A minibinder against a PTS EIIA type-2 domain

A histidine on a strand of the target lay in the midst of the binding site, with an arginine close by and leucine-bearing helices on either side. The target was a PTS EIIA type-2 domain-containing protein from Gammaproteobacteria, and the binder was a 69-residue miniprotein. Nothing here was measured in a laboratory: all structures and effects on binding were computational predictions.

Target sequence: MQQPLDNLLTPERTACQAPGVSKKRLFETIARIISEDQLSLSYDEIFAQFIAREKLGSTGLGAGIAIPHSRIDNCTQPLGTLITLAEPIDYDAPDGRQVDLVFALLVPSEAHQQHLDTLAHIARKFSDAEFCQRLRQAHNTAALYDLATG

Starting binder sequence: MKEKYIVAFEVPGDLAVSMADTEEEAIRLVEEFVKKNHPEYVVTFSPKREGNIIFFRAYMRKKGDKNAQ

Folding the sequences together gives this model.
């Protein structure tokens, strides 16, 4: 029984068929969703942290999937954000494929080993092609959230 | 049926994960990340396995300090 995503997600941090424009606009969307849900976290800081991490190397996992991830001060627990894109975007992923399925992970600045475990198990969940296909086929946010956490 | 290898590791100030069709490719992606971003350090692999997930511990050694392993 595998339910790592329901502890990380809320319906408010789930977006179905969001506009696919660019990696930069994706990070803006992620920062907006998180800061509107978590009022103690700054939009500008969230955006800057995701950009800074991406500059070290693409957070694309391959197979159309990206797991943008970063740390932030004032975060008290890991926060996941799930987005399907209406159109895939260029992401410089290692397999050269565009990305249409995104799970962003924002974690507290401390206790890195626990967050490494979390990141690895998210990647395992998204290595399941059938799971990913069901997420891509969701028609609305409620369905997407239920599929991800069910 | 087809199993992917997931390699996860921690570097100073950051986390990384990669996925590939082979363990060797997954490890290579991690080593390239460290070489690019933290060229003063060496990743020493001490794998712990949990199914298809391979956890690596990074041991950091500054250049000129050749006794890390």
């Amino acid at each position: 029984m595998q339910q790592p995503l329901d502890n990380l997600l809320t319906p408010e941090r789930t977006a179905c068929q969001a506009p696919g424009v660019s990696k930069k606009r994706l990070f803006e969307t992620i920062a907006r969703i998180i800061s509107e849900d978590q009022l103690s976290l700054s939009y500008d800081e969230i955006f800057a942290q995701f950009i800074a991490r991406e500059k070290l190397g693409s957070t694309g996992l391959g197979a159309g999937i990206a797991i943008p991830h970063s740390r932030i001060d004032n975060c008290t627990q890991p926060l996941g954000t799930l987005i399907t894109l209406a159109e895939p975007i260029d992401y410089d992923a290692p397999d050269g494929r565009q990305v249409d399925l995104v799970f962003a992970l924002l974690v507290p600045s401390e206790a890195h080993q626990q967050h490494l475990d979390t990141l690895a198990h998210i990647a395992r969940k998204f290595s399941d092609a059938e799971f990913c296909q069901r997420l891509r086929q969701a028609h609305n946010t409620a369905a997407l959230y239920d599929l991800a956490t069910g | 049926m087809k199993e992917k290898y997931i390699v996860a590791f921690e570097v100073p100030g950051d986390l990384a994960v990669s996925m590939a069709d082979t363990e060797e490719e997954a490890i290579r992606l991690v080593e390239e990340f460290v070489k690019k971003n933290h060229p003063e350090y060496v990743v020493t692999f001490s794998p712990k396995r949990e199914g298809n997930i391979i956890f690596f511990r990074a041991y950091m050694r500054k250049k000129g300090d050749k006794n890390a392993q």

That histidine was target H69. In the starting model, binder L15, on the second strand, made backbone hydrogen bonds to it and to target R53. Binder I6, A8, V17, I53 and F55 lay along the target helix bearing L116, L119, A120, A123 and R124. From the binder's helix, F33 and N37 met target L56, while binder M19 rested against target L61 and S127.

Each round introduced one or more mutations into the template, meaning the best design up to that point, and was judged against it. Below, the target's residues are labelled as such, and all others belong to the binder.

Round 1. M60F, on the fourth strand, was predicted to weaken binding, so the starting design remained the template. Neither methionine nor phenylalanine made a lasting contact with the target. Elsewhere, E10 gained a salt bridge to target R71, while G13 lost its backbone hydrogen bond to that arginine and L15 left target H115. The rigid ring may have disturbed the binder's own packing, but these mixed shifts did not establish a cause.

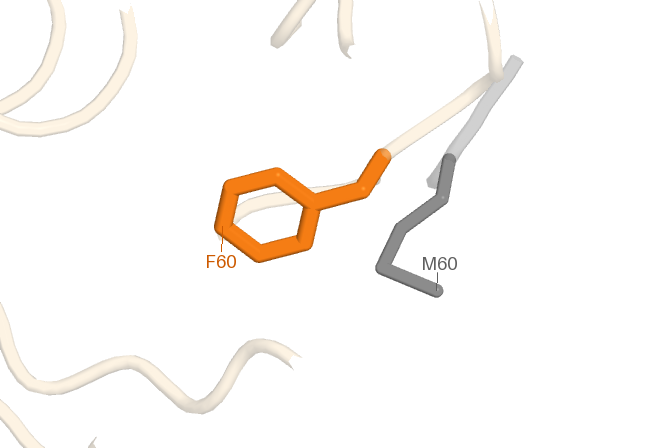
M60F, with the old binder overlaid on the new pose and no target residue near enough to draw; in the close-ups, old side chains are gray, new ones orange and target residues blue. Dashes in these pictures mark polar contacts in a single prediction; a bond that most other predictions lack is treated as absent in the text.

Round 2. A26I, in the helix, raised predicted affinity and became part of the template. Position 26 had no steady contact with the target before or after. However, L15 now packed against target L119 and L29 against target P94, and E10 again replaced G13 as a partner of target R71. A larger hydrophobic side chain may have adjusted how the helix sat within the binder, an indirect route to a better fit.

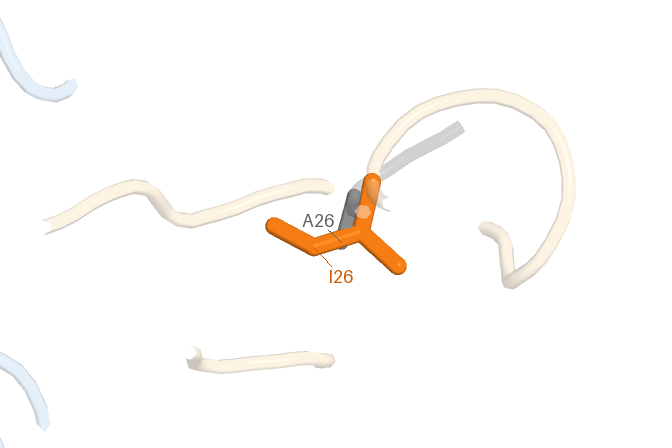
A26I, with no target residue close enough to show.

Round 3. L15N, on the second strand, was expected to hurt and was dropped. The backbone hydrogen bonds to target R53 and H69 survived, but of the leucine's packing against target H115, L116 and L119, asparagine kept only the contact with L116. The E10 salt bridge to target R71 also disappeared, although K36 gained one to target D92. A plausible reading was that the neutral amide gave up hydrophobic contact without finding a polar partner in return.

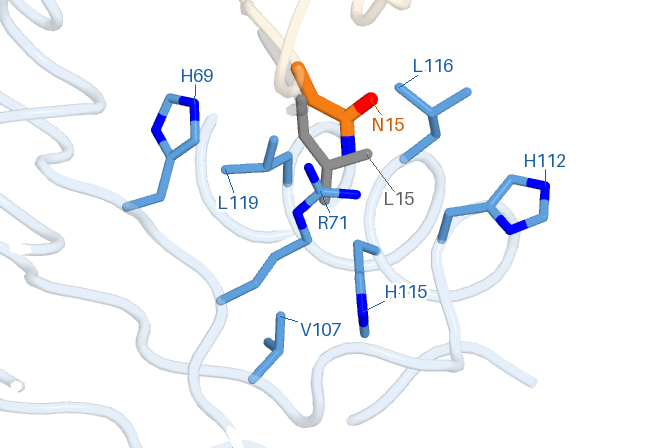
L15N among target H69, R71, H115, L116 and L119.

Round 4. F55Y, on the fourth strand, was predicted to be neutral, and the template kept phenylalanine. Both rings lay against target A120 and R124, and the tyrosine hydroxyl allowed a hydrogen bond to the arginine. Such a bond competes with water, which may explain why it brought no clear gain.

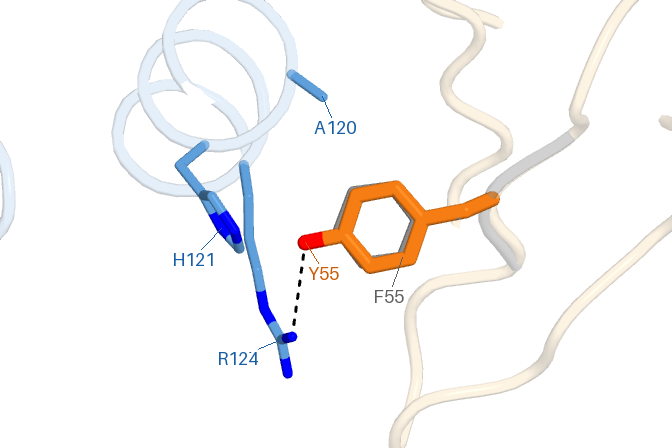
F55Y beside target A120, H121 and R124.

Round 5. With V11I, on the first strand, predicted affinity fell, and the mutation was discarded. Valine had made no steady target contact, and isoleucine only grazed target L56. V17 also picked up a contact with target L61. Nothing in these small additions accounted for the decline.

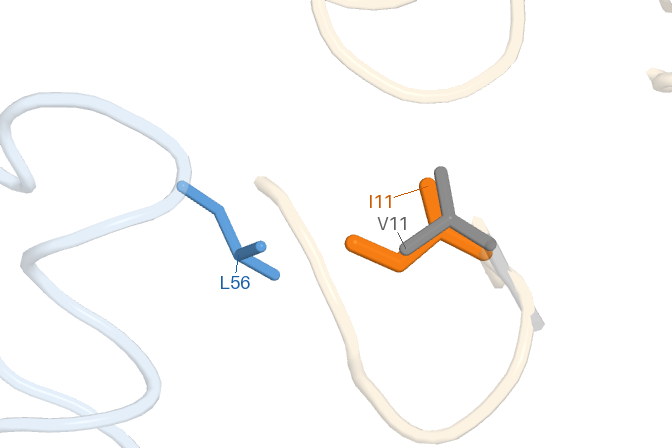
V11I near target L56.

Round 6. S18Y, on the second strand, was predicted to strengthen binding and was carried forward alongside A26I. Serine had brushed target L61, and tyrosine lightly touched both target S58 and L61. The broad ring may have covered a little more of this target loop, though contacts so faint were an incomplete explanation.

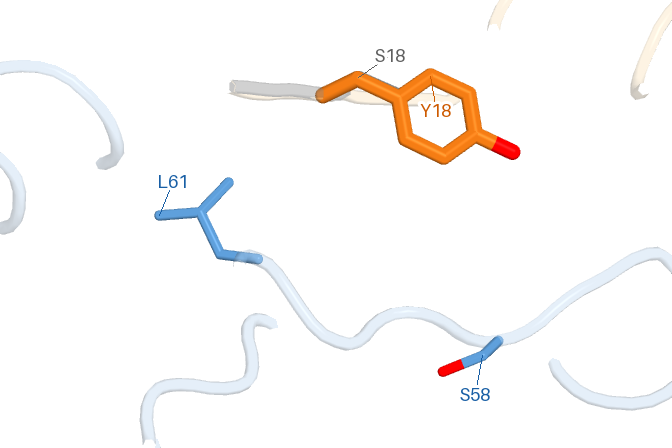
S18Y next to target S58 and L61.

Round 7. E50D, on the third strand, left predicted affinity about where it was and was not adopted. Aspartate preserved both the backbone hydrogen bond and the salt bridge to target R124. The long, flexible arginine could presumably reach a carboxylate on either length of side chain.

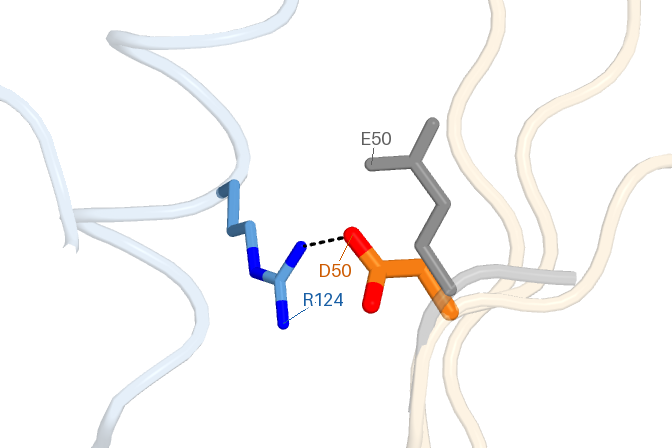
E50D with target R124.

Round 8. V17G, F33H and F55Y together were predicted to be strongly deleterious, and none was kept. On the second strand, glycine gave up the valine's packing against target L119, though it made a backbone hydrogen bond to target H69. In the helix, histidine retained the contact with target L56 but lost that with target R53. Y55 touched target A120 but no longer R124. Because F55Y alone had been neutral, suspicion fell on the hydrophobic surface lost at 17 and 33, and on glycine's tendency to loosen a strand. The individual effects could not be separated.

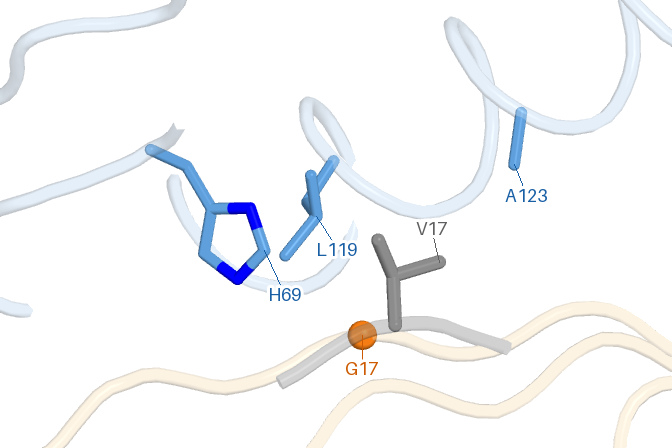
V17G facing target H69, L119 and A123.

Round 9. E50S made no appreciable difference to predicted binding, so glutamate stayed. Serine kept the backbone hydrogen bond to target R124 and replaced the salt bridge with an ordinary hydrogen bond. Taken with E50D, this suggested that a negative charge at this third-strand position mattered little.

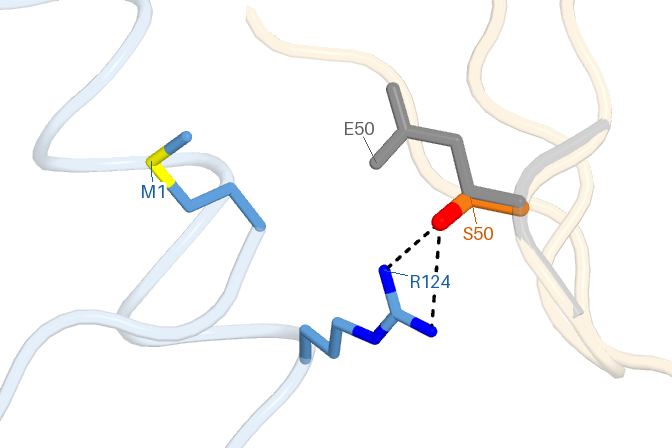
E50S with target M1 and R124.

Round 10. P12G, P47S and F55Y in combination were expected to help, and all three entered the template. Neither position 12, in a loop, nor position 47, on the third strand, contacted the target steadily in either form. Y55 only skimmed target A120 and R124, where phenylalanine had packed, and E50 lost its bonds to target R124. The contacts therefore did not explain the gain. Replacing the prolines might have relaxed the backbone, but neither replacement was tested alone.

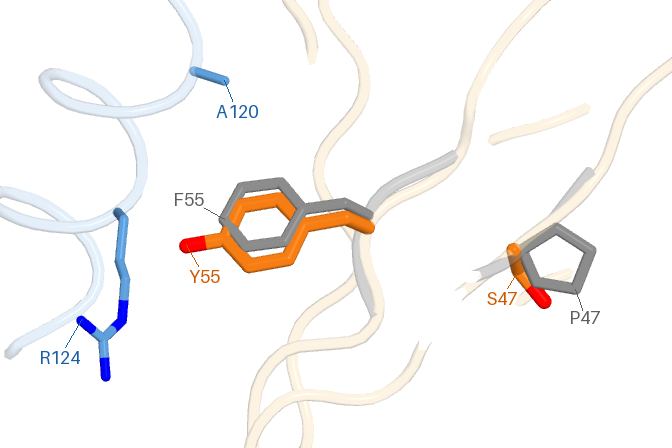
F55Y and P47S, shown with target A120 and R124.

Round 11. Y55F, a reversion, was predicted to be neutral, and tyrosine remained. Phenylalanine restored firmer packing against target A120 and R124, and the E50 salt bridge returned, while I53 lost contact with target R124. The two rings again seemed interchangeable, which pointed to one or both proline replacements as the source of the previous round's gain.

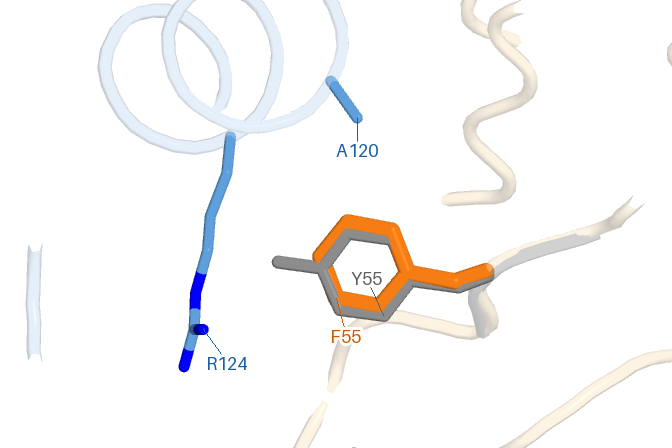
Y55F against target A120 and R124.

Round 12. A8S, V17S and F33M jointly lowered predicted affinity and were set aside. On the first strand, S8 kept the alanine's contacts with target L116 and A120 and added a hydrogen bond to the latter's backbone. S17 still met target L119 but no longer I67, and M33 held on to target L56 but not R53. K36 also lost its hydrogen bond to the backbone of target L56. As in round 8, positions 17 and 33 changed together, so reduced packing was a likely cause that could not be assigned to either.

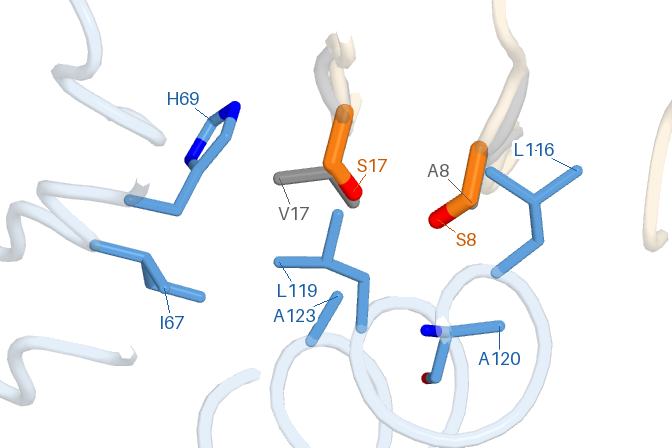
A8S and V17S near target I67, L116, L119 and A120.

Round 13. F9L, on the first strand, was expected neither to help nor to hurt, and the template was unchanged. Both side chains made only glancing contact with target L116. Y55 settled against target A120 as A8 drew away from it. The interface apparently had little need of an aromatic ring at position 9.

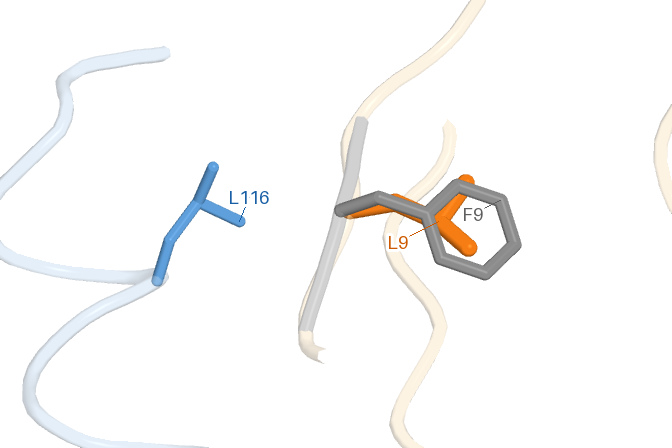
F9L near target L116.

Round 14. After L29M, in the helix, predicted affinity held steady, and leucine was retained. Methionine packed against target P94 just as leucine had. The nonpolar proline ring seemed to accept either a branched or an unbranched hydrophobic partner.

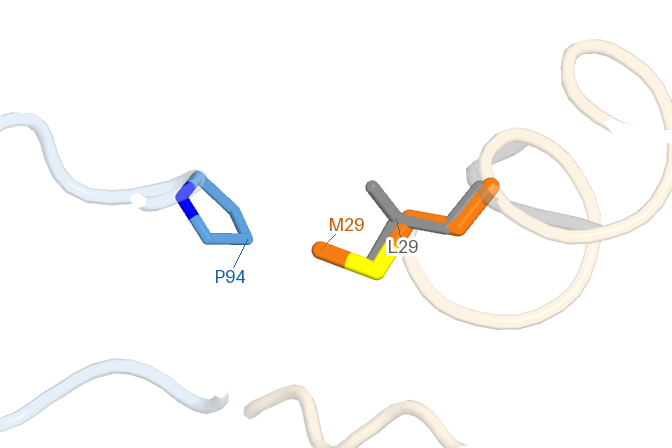
L29M beside target P94.

Round 15. G13D, in the loop before the second strand, had no clear predicted effect and was not carried forward. The backbone hydrogen bond to target R71, present again in this template, persisted, but the new carboxylate formed no salt bridge. A contact made through the main chain can be indifferent to the side chain, as this one appeared to be.

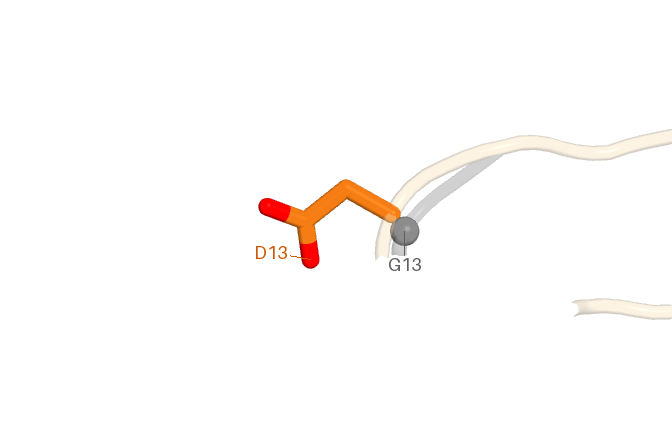
G13D, with no target residue near enough to be drawn.

Round 16. L15D was predicted to be neutral, leaving leucine in place. Aspartate kept the backbone hydrogen bonds to target R53 and H69. It traded packing against target R71 and L119 for a salt bridge to target R71, a hydrogen bond to target H115 and contact with target H115 and L116. Meanwhile, E10 lost its hold on target R71 and H112. Unlike asparagine in round 3, aspartate found polar partners, which may have paid for the lost leucine, although the two were tested on different templates.

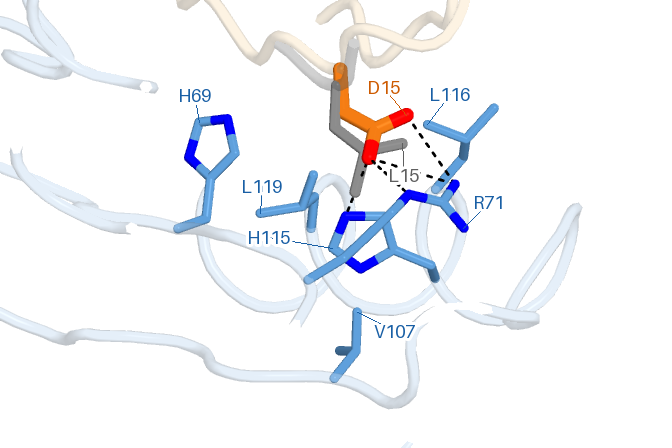
L15D among target H69, R71, H115, L116 and L119.

Round 17. I53W, on the fourth strand, was predicted to be deleterious, so isoleucine stayed. Tryptophan lay against target R124 as isoleucine had, gaining no new partner, and V17 lost contact with target I67. The bulky indole may have nudged the binder's sheet out of its best position.

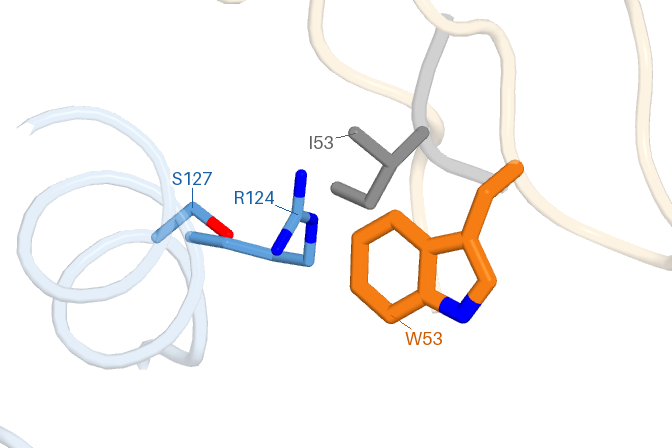
I53W beside target R124 and S127.

Round 18. E10S, G13V and Y55R together left predicted affinity essentially unchanged, and the template stood. On the first strand, S10 gave up the glutamate's salt bridge to target R71 and its hydrogen bond and packing with target H112, touching target L116 instead. V13 kept the backbone bond to target R71. R55 packed against target A120, and both R55 and R57 formed salt bridges to target D117. New charge pairs may have offset the lost one, though the mutations were not tested separately.

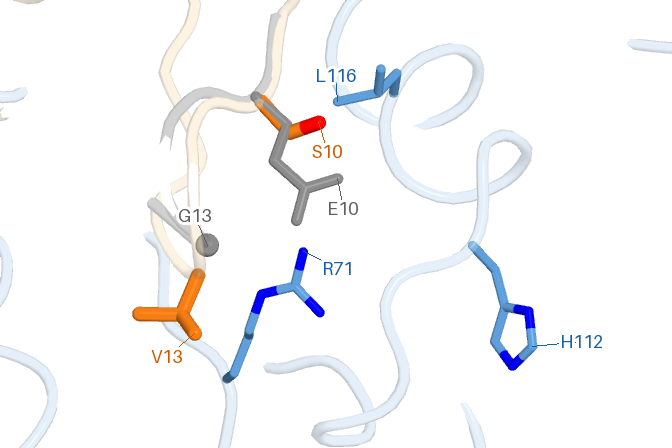
E10S and G13V with target R71, H112 and L116.

Round 19. N37T, in the helix, was predicted neither to strengthen nor to weaken binding and was not kept. Threonine still packed against target L56, but the hydrogen bonds from N37 and K36 to that residue's backbone were gone. Those bonds appeared dispensable, at least while the packing remained.

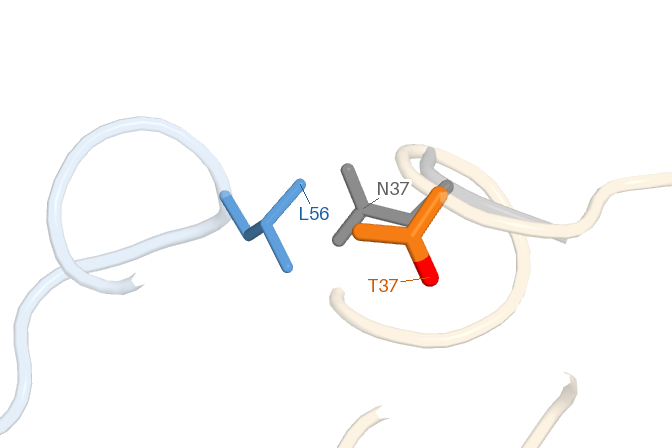
N37T against target L56.

The best design overall was the template from round 10, carrying P12G, S18Y, A26I, P47S and F55Y. It was predicted to bind far better than the starting design, and its interface was modelled with confidence. Notably, none of these mutations made firm contact with the target in the final model.

Final binder sequence: MKEKYIVAFEVGGDLAVYMADTEEEIIRLVEEFVKKNHPEYVVTFSSKREGNIIYFRAYMRKKGDKNAQ

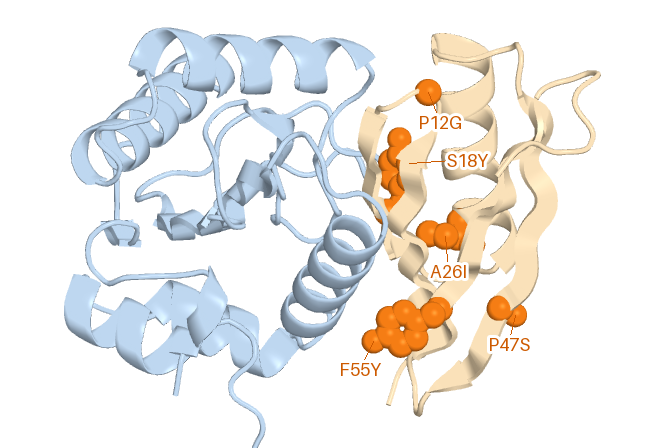
The whole final complex, with the target in pale blue, the binder in pale orange and the side chains that differ from the start as orange spheres.

For this target, the predictions favored a binder whose second strand offered backbone hydrogen bonds from position 15 to target R53 and H69, with nonpolar side chains around it. In the final model, I6 and A8 lay along the target helix from L116 to R124, V17 met target I67 and L119, M19 met target L61 and S127, and F33 covered target R53 and L56. Position 15 suited leucine, or an aspartate able to pair with target R71, and position 53 suited isoleucine against target R124. Away from the main contacts, the predictions favored isoleucine at 26, tyrosine at 18 and the joint replacement of the prolines at 12 and 47.

The models allowed more freedom elsewhere: leucine or methionine at 29, phenylalanine or tyrosine at 55, and several polar residues at 37 and 50. Extra hydrogen bonds or salt bridges brought no clear predicted gain by themselves. The predictions argued against asparagine at 15, against added bulk in the form of V11I, I53W or M60F, and most strongly against the combination that stripped the side chain from 17 while making 33 polar.